# Tuning a minibinder against pre-mRNA-processing factor 6

Target sequence: MTLMAKAMQECPSSGILWAEAIFMEARPQRKTKCVDALKRCEHDPHVLLAASMLFWSERKISKARSWFHRTVKIDPDIGDAWAYFYKFEQIHGSEEQQQEVFKHCVNAEPHHGEKWATVSKNIENWRLKTGEILPLCAKSLEIPT

Starting binder, 82 residues: SFFFFLGSIRDIDEVIELRNTLLYYLAANADGDDDHHHHRRRRRRGGASPEERERLMRRVRQLMDLLDDIMDDLLDELPEQQ

Predicted structure:
């Protein structure tokens, strides 16, 4: 029994664990795991973000965009979701789509997210505003494969 | 036909089951060059020619793509169905 499987037995309602489990699966099994996660945690923003990333990894740009919108609408406080969405639109979207994500993220002023916190809570960045954090965070992210 | 059946599916669990069946079939046929493991135990896939096997595998992949599209559309409805 893997460490992840054991952790999910202990915390079966954790959206974060379900979200992480999706990308630990072999590529053909990821979508099935994503359906399981959504059935268990259907409004969890971390699961919604993982679904967005899954569609992105499959090059389904219109679906990924729709799910990114759902993710940030459900919980606008997750900086990682904004950072991935911003990077997504930098690569695949129009300048208007990119600027719209930027504007809404600045308005939301997110406080959470592992990648977001790495940038925003770094003592060297203590003066940075949301609009300065977002591009730095997005730059450090990797495109899902 | 099988395509008419697929067009009628509206249950994501049924789509998942069919998709898993096709994934199993694809995995079993990935050992088409299984002769390098022959001196242990050999599984035969039938007498289909290499061309027939390739056509079948393309057909299975097309069905996987169709099921994936159906699954994606049903996923869009899942958060709204609670």
């Amino acid at each position: 029994m893997t460490l992840m499987a054991k952790a999910m037995q202990e915390c079966p309602s954790s959206g974060i664990l379900w979200a992480e489990a999706i990308f630990m699966e072999a590529r053909p099994q990821r979508k099935t795991k994503c359906v399981d996660a959504l059935k268990r945690c259907e409004h969890d923003p971390h699961v919604l973000l993982a679904a967005s990333m899954l569609f992105w990894s499959e090059r389904k740009i219109s679906k990924a965009r729709s799910w990114f919108h759902r993710t940030v609408k459900i919980d606008p406080d997750i900086g990682d979701a904004w950072a991935y969405f911003y990077k997504f639109e930098q690569i695949h979207g129009s300048e208007e789509q990119q600027q719209e994500v930027f504007k809404h993220c600045v308005n939301a002023e997110p406080h959470h997210g592992e990648k977001w916190a790495t940038v925003s809570k770094n003592i060297e960045n203590w003066r940075l505003k949301t609009g300065e954090i977002l591009p730095l965070c997005a730059k450090s992210l990797e495109i899902p494969t | 036909s099988f395509f008419f059946f697929l067009g009628s599916i509206r249950d994501i669990d049924e789509v998942i089951e069919l998709r898993n069946t096709l994934l199993y079939y694809l995995a079993a046929n990935a050992d088409g060059d299984d002769d390098h493991h022959h001196h242990r135990r050999r599984r035969r896939r039938g007498g289909a020619s290499p061309e027939e096997r390739e056509r079948l595998m393309r057909r299975v992949r097309q069905l996987m793509d169709l099921l994936d599209d159906i699954m994606d559309d049903l996923l869009d409805e899942l958060p709204e169905q609670q």

The site is mostly helical. The target offers nonpolar surface at P28, V35, L38, F55 and W67, with positive charges at K31, K39, K60, K63 and R70. The binder meets it with its second and third helices.

All structures and binding outcomes here are computed, not measured. Each mutant is built from and compared with the reference, the best design so far. Residues belong to the binder unless marked as the target's.

## 1. L75M

Problem: Is there any binding benefit from L75M?

Solution: Yes, a predicted benefit. In helix 3, leucine touches only target V35, while methionine also reaches target K31, C34 and F55. Its longer, flexible chain probably fills this largely nonpolar patch better. This becomes the reference.

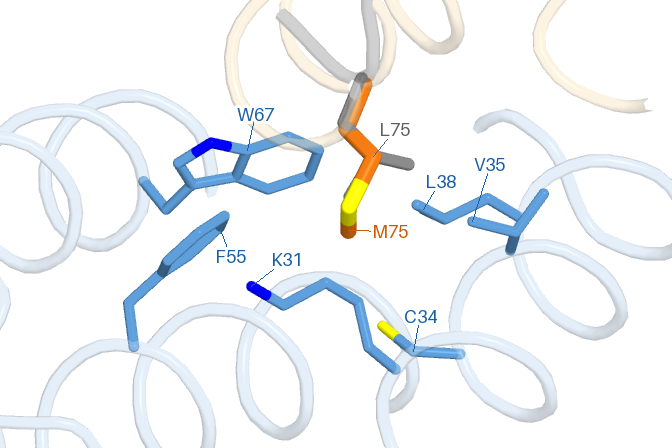
L75M (old side chain gray, new orange) with target K31, C34, V35 and F55 (blue). Throughout, dashed lines are the polar contacts of just the one model drawn; some don't hold up in repeat predictions, and the text doesn't count them.

## 2. D72T

Problem: Does D72T still hold onto the target as well as before?

Solution: No, its predicted hold is far weaker, and the model cannot place it reliably. D72 in helix 3 forms salt bridges with target K31 and K60. Neutral threonine cannot, which likely outweighs any relief from repulsion by target E58.

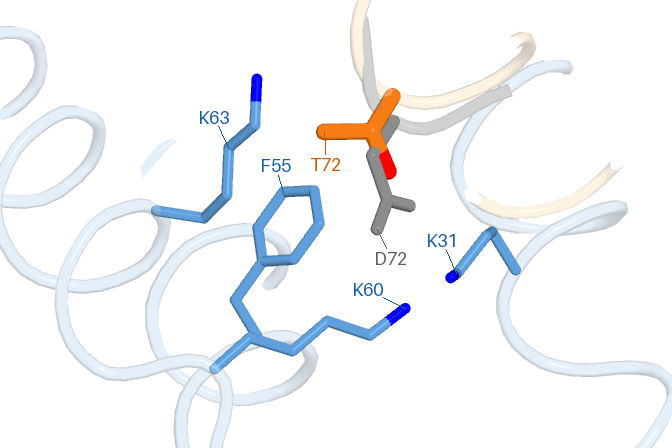
D72T, overlaid on the earlier pose, with target K31, F55 and K60.

## 3. R19A/M75S/Q82H

Problem: Is R19A/M75S/Q82H worth pursuing for binding?

Solution: No, predicted binding is far worse, with no dependable pose. Alanine cannot make R19's hydrogen bond to the target P28 backbone, serine is too small to replace M75, and histidine displaces the glutamine bonded to target E42. Their separate costs are unknown.

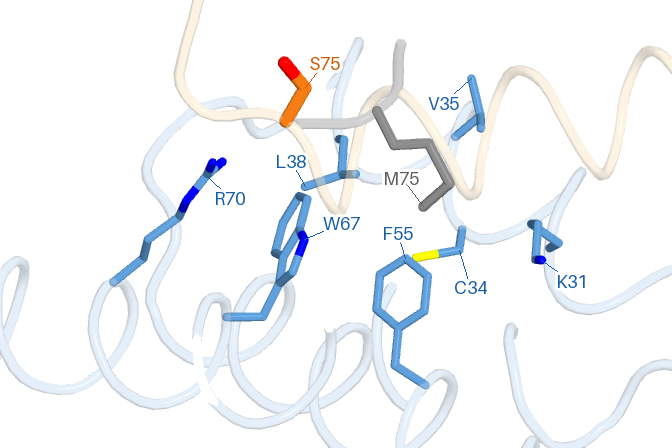
M75S, overlaid on the earlier pose, with target C34, V35 and F55.

## 4. R19K

Problem: Does R19K bring any binding benefit?

Solution: No benefit and no harm are predicted. Lysine, in helix 2, gives up the hydrogen bond to target P28 and only grazes target P28 and K31. That bond seems dispensable when a long, positive side chain remains. The reference keeps R19.

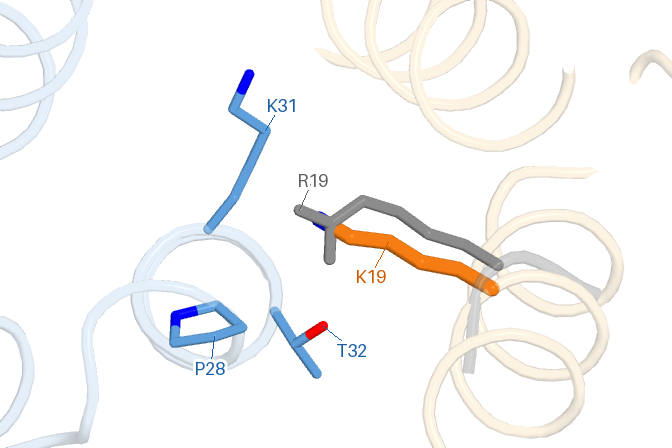
R19K with target P28 and K31.

## 5. P79L

Problem: Does P79L keep its hold on the target?

Solution: Yes, and the modelled hold is even better. At the end of helix 3, proline touches target W67; leucine extends this to target L48 and R70, plausibly burying more nonpolar surface. M75 also gains target W67, and Q82 bonds to target L38 and H43. P79L joins the reference.

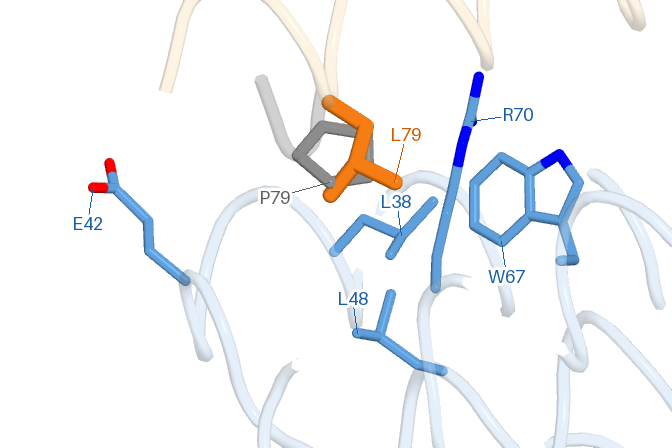
P79L with target L48, W67 and R70.

## 6. R19H

Problem: Is R19H worth pursuing?

Solution: No, it is predicted to bind worse. Histidine rests against target T32 instead of bonding to target P28. Lysine loses that bond harmlessly, so histidine's shorter reach, weaker charge or knock-on effects may matter more: I12 leaves target V35, and D73 loses its salt bridge to target K63.

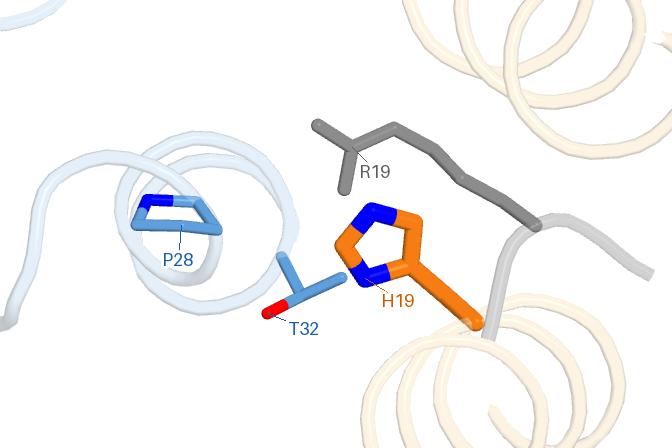
R19H with target P28 and T32.

## 7. I12L

Problem: Is anything gained from I12L?

Solution: No predicted gain or loss. Both side chains touch target V35 from helix 2, so this spot apparently accepts either branching pattern. I12 stays.

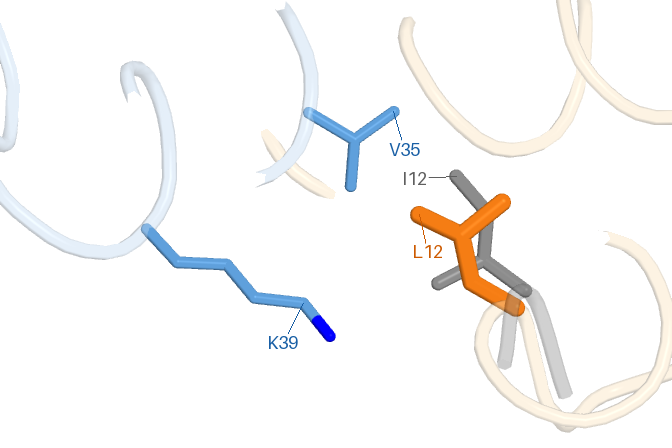
I12L with target V35 and K39.

## 8. Q82N

Problem: Does Q82N hold on as well as the reference?

Solution: No, it holds less well in the model. The glutamine at the binder's tail hydrogen-bonds to target L38 and H43 and touches target E42. Asparagine merely leans on target H43, perhaps because it is one carbon shorter.

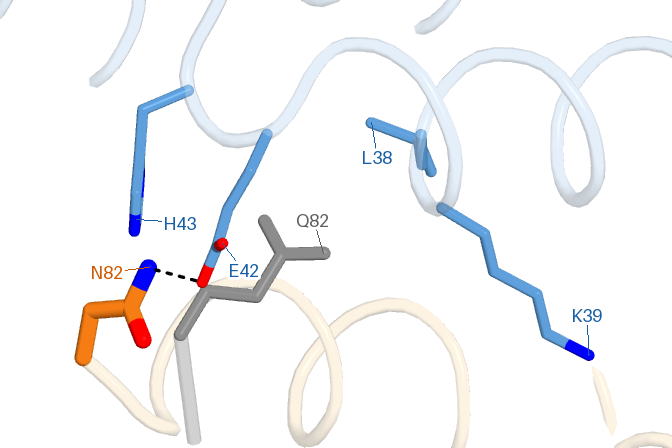
Q82N with target L38, E42 and H43.

## 9. D68Q/L78Y/Q82N

Problem: Is D68Q/L78Y/Q82N worth taking further?

Solution: No, computed binding is far worse. Neutralizing D68 in helix 3 removes salt bridges to target K31 and K60. Position 78 moves from target K39 to L38, and N82 contacts only target H43. Q82N is already costly alone, and the lost charge may add to that.

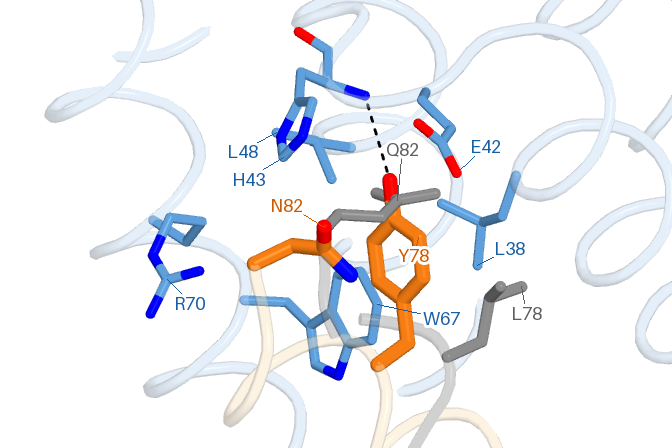
Q82N and L78Y, with the old binder overlaid on the new pose, near target L38, E42 and H43.

## 10. I16L/L23Y/D31A

Problem: Is there a binding benefit from I16L/L23Y/D31A?

Solution: None; it is a predicted liability. In helix 2, position 16 still touches target T32 and V35, position 23 still touches target P28, and position 31 has no lasting contact either way. The contacts do not explain the drop.

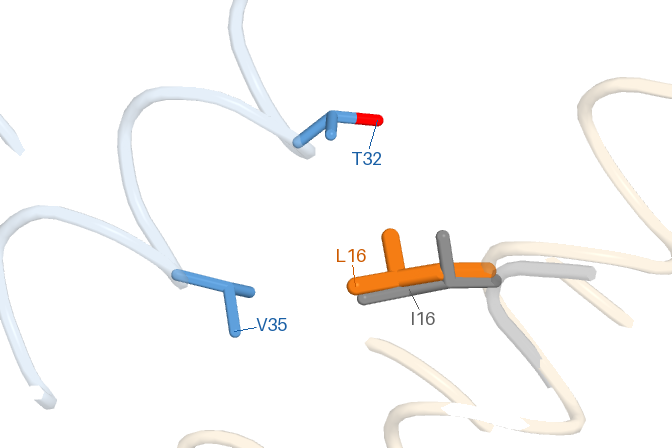
I16L with target T32 and V35.

## 11. F3A/R19H/Q82N

Problem: Does F3A/R19H/Q82N hold on as well as before?

Solution: No, its computed hold is far weaker. Position 3, in helix 1, stays off the interface. The other swaps, each unfavorable alone, again give up hydrogen bonds to target P28, L38 and H43, while I12 and I16 both leave target V35. The penalties may be accumulating.

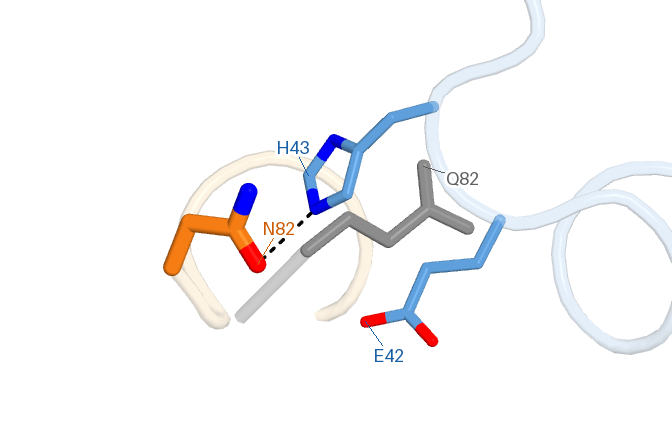
Q82N, with the old binder overlaid on the new pose, near target E42 and H43.

## 12. L78Y

Problem: Is L78Y worth pursuing for binding?

Solution: No, predicted binding is worse. Tyrosine keeps leucine's contact with target K39 and adds target L38, but Q82 loses its hydrogen bonds to target L38 and H43. The larger ring may disturb the neighboring tail.

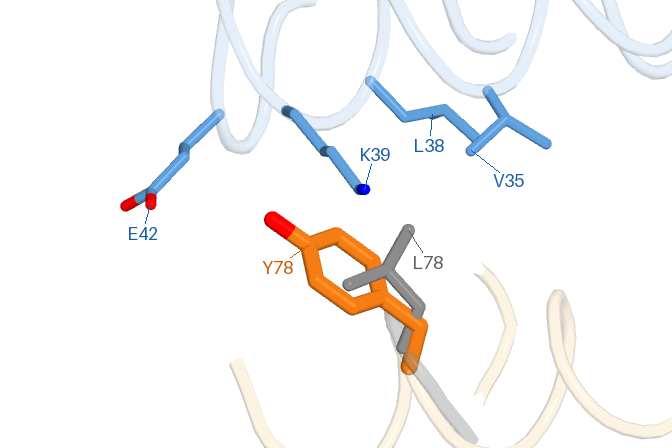
L78Y with target L38 and K39.

## 13. D68Q

Problem: Does binding benefit from D68Q?

Solution: No, the model marks it as a liability. Glutamine only brushes target K31 and K60, where aspartate forms salt bridges. D69 picks up target K60, but D76 loses target R70. As at position 72, negative charge seems useful despite nearby target E58.

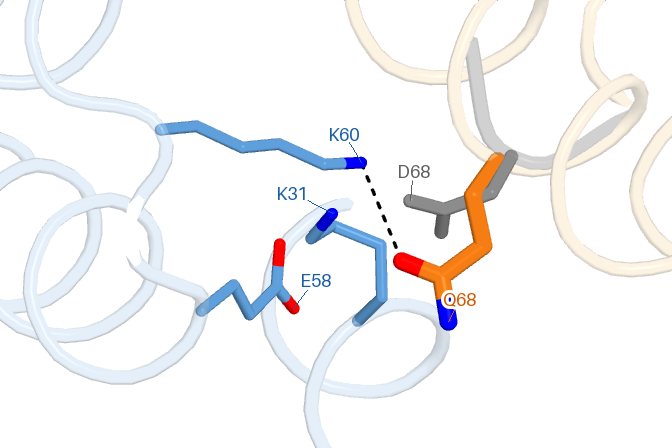
D68Q with target K31, E58 and K60.

## 14. D13W/I16V/R19W

Problem: Does D13W/I16V/R19W keep its hold?

Solution: No, a weaker hold is expected. D13's salt bridge to target K39 goes, and neither V16 nor W19 stays in touch with the target. L6 and R10 make contact instead, suggesting that the binder shifts. No single swap can be blamed.

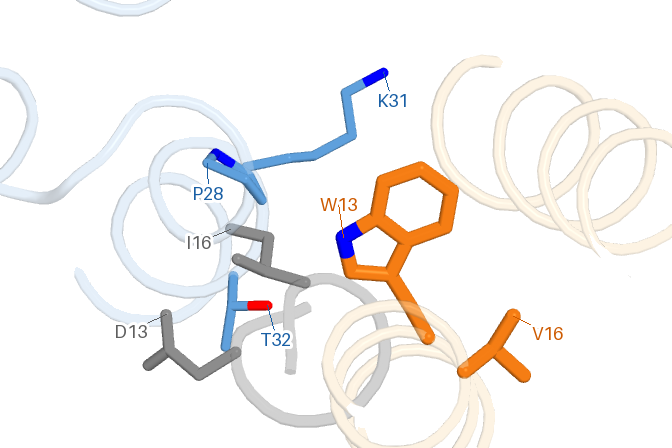
D13W and I16V, with the old binder overlaid on the new pose, near target P28, K31 and T32.

## 15. L74W

Problem: Is L74W worth pursuing?

Solution: Not for binding alone, which is predicted to be about unchanged. Leucine has no lasting target contact, whereas tryptophan reaches from helix 3 to target V35, L38 and K39. Losses may offset this: D72 stops nestling against target K60, D73 loses target K63, and M75 leaves target K31. The reference stands.

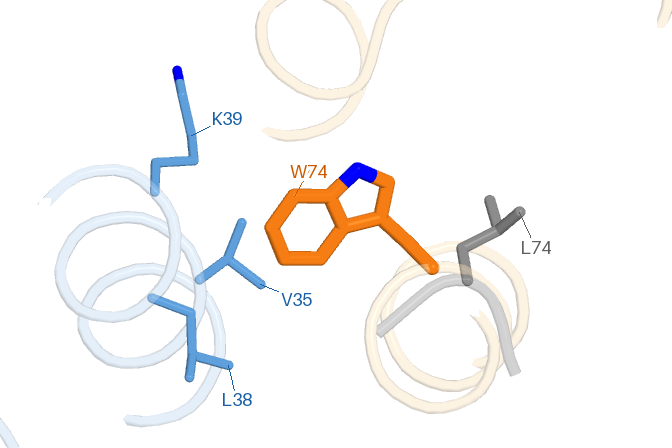
L74W with target V35, L38 and K39.

## 16. L23Y/L74W/Q82N

Problem: Is there any benefit from L23Y/L74W/Q82N?

Solution: Yes, a predicted benefit. Y23 spans target P28 and Q29, and R19 and N20 gain hydrogen bonds to target Q29. W74 covers target V35, L38 and K39, while N82 only touches target H43. Alone, L74W is neutral and Q82N unfavorable; L23Y is untested alone, so credit belongs to the combination. All three enter the reference.

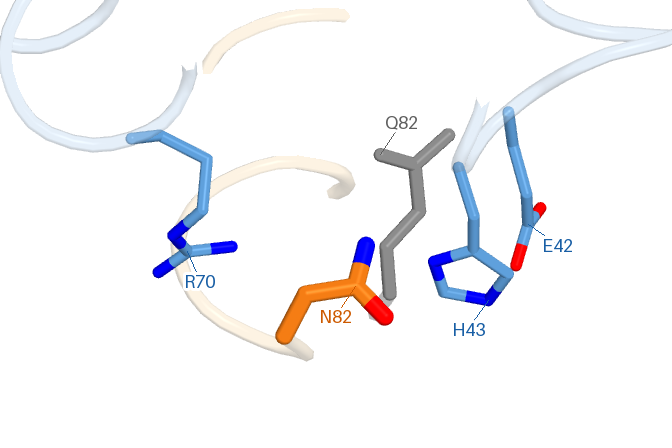
Q82N, with the old binder overlaid on the new pose, near target E42 and H43.

## 17. L78Y

Problem: With the new reference, does L78Y hold on as well as before?

Solution: Yes, about as well in the model. Leucine touches target L38 and E42; tyrosine bonds to the backbone of target L38 and H43 and reaches target W67. Unlike in mutant 12, there are no Q82 bonds to lose, which may explain the tolerance. L78 stays.

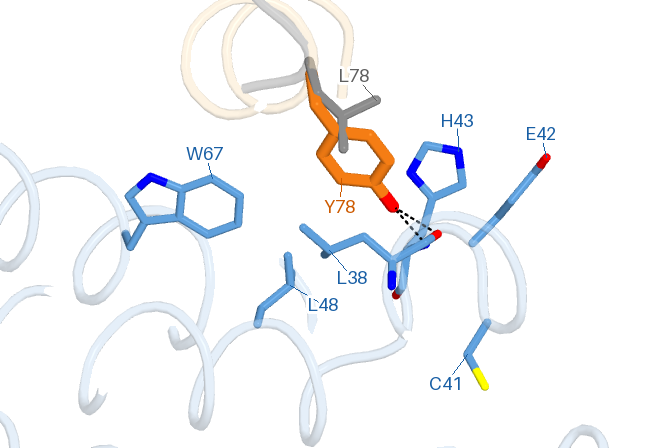
L78Y with target L38, H43 and W67.

## 18. D72W/D76Y/N82S

Problem: Is D72W/D76Y/N82S worth pursuing for binding?

Solution: No, it is expected to bind worse. Both rings lie against target F55 and its surroundings, and S82 bonds to target R70, but the aspartates' salt bridges to target K31, K60 and K63 vanish. Bulk probably substitutes poorly for charge here, though no swap is isolated.

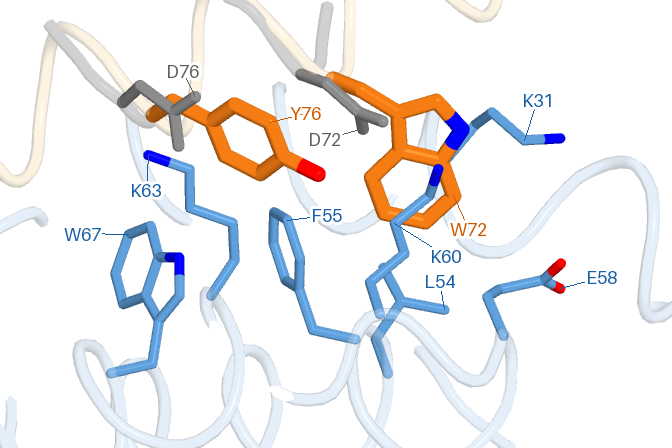
D72W and D76Y with target K31, F55, K60 and K63.

## 19. Y23S/L79Y/N82H

Problem: Does Y23S/L79Y/N82H offer any binding benefit?

Solution: None; it is a computed liability. S23 bonds to target Q29 but leaves target P28, and R19 and N20 lose their bonds to target Q29. Y79 keeps target W67 and R70 and adds a bond to target E42, while H82 drifts free. The helix 2 losses may be responsible, but the swaps cannot be separated.

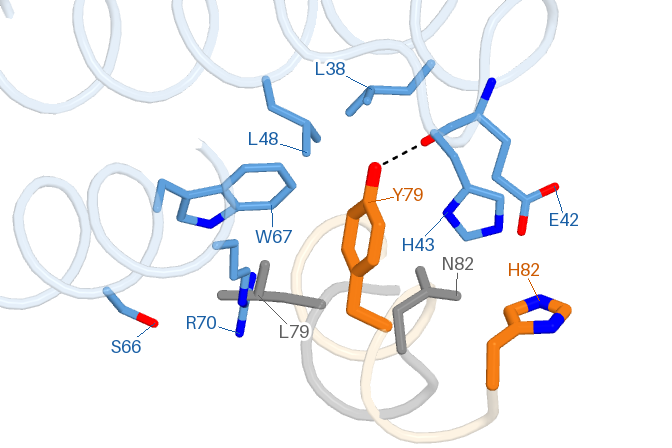
L79Y and N82H with target E42, H43, W67 and R70.

## What this target wants

The best design is mutant 16, carrying L23Y/L74W/L75M/P79L/Q82N. It has a confidently modelled interface and far better predicted binding than the start.

Final sequence: SFFFFLGSIRDIDEVIELRNTLYYYLAANADGDDDHHHHRRRRRRGGASPEERERLMRRVRQLMDLLDDIMDDWMDELLEQN

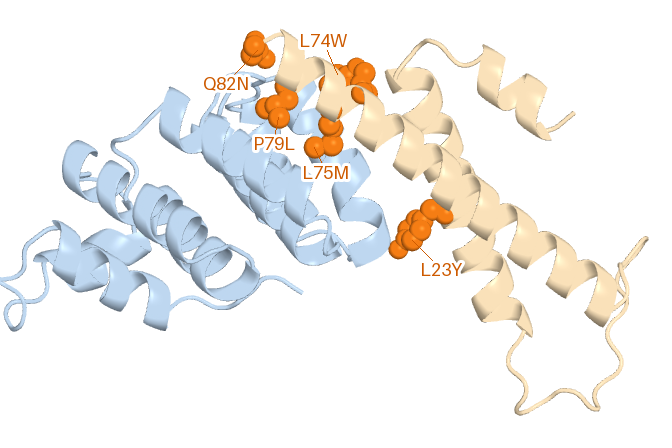
The final complex, with the target pale blue, the binder pale orange and changed side chains as orange spheres.

The predictions favor a nonpolar face on helix 3. Methionine at 75 fits against target V35, L38, F55 and W67, and leucine at 79 covers target W67 and R70; each swap helps alone. M71, W74 and L78 extend this face, although W74 appears in an improvement only alongside L23Y and Q82N.

They also favor aspartates facing the target's lysines, most clearly D72 near target K31 and K60, with support for D68 too. D76 pairs with target K63 and D13 with target K39, though neither is tested alone.

On helix 2, the modelled interface uses aliphatic side chains at 12 and 16 against target V35, a long positive one at 19, and N20 and Y23 around target P28 and Q29.

The predictions argue against neutralizing 68 or 72, placing histidine at 19, or making Q82N on its own. Extra bulk at 74 or 78 adds contacts without a predicted gain by itself, so check what a larger side chain costs its neighbors.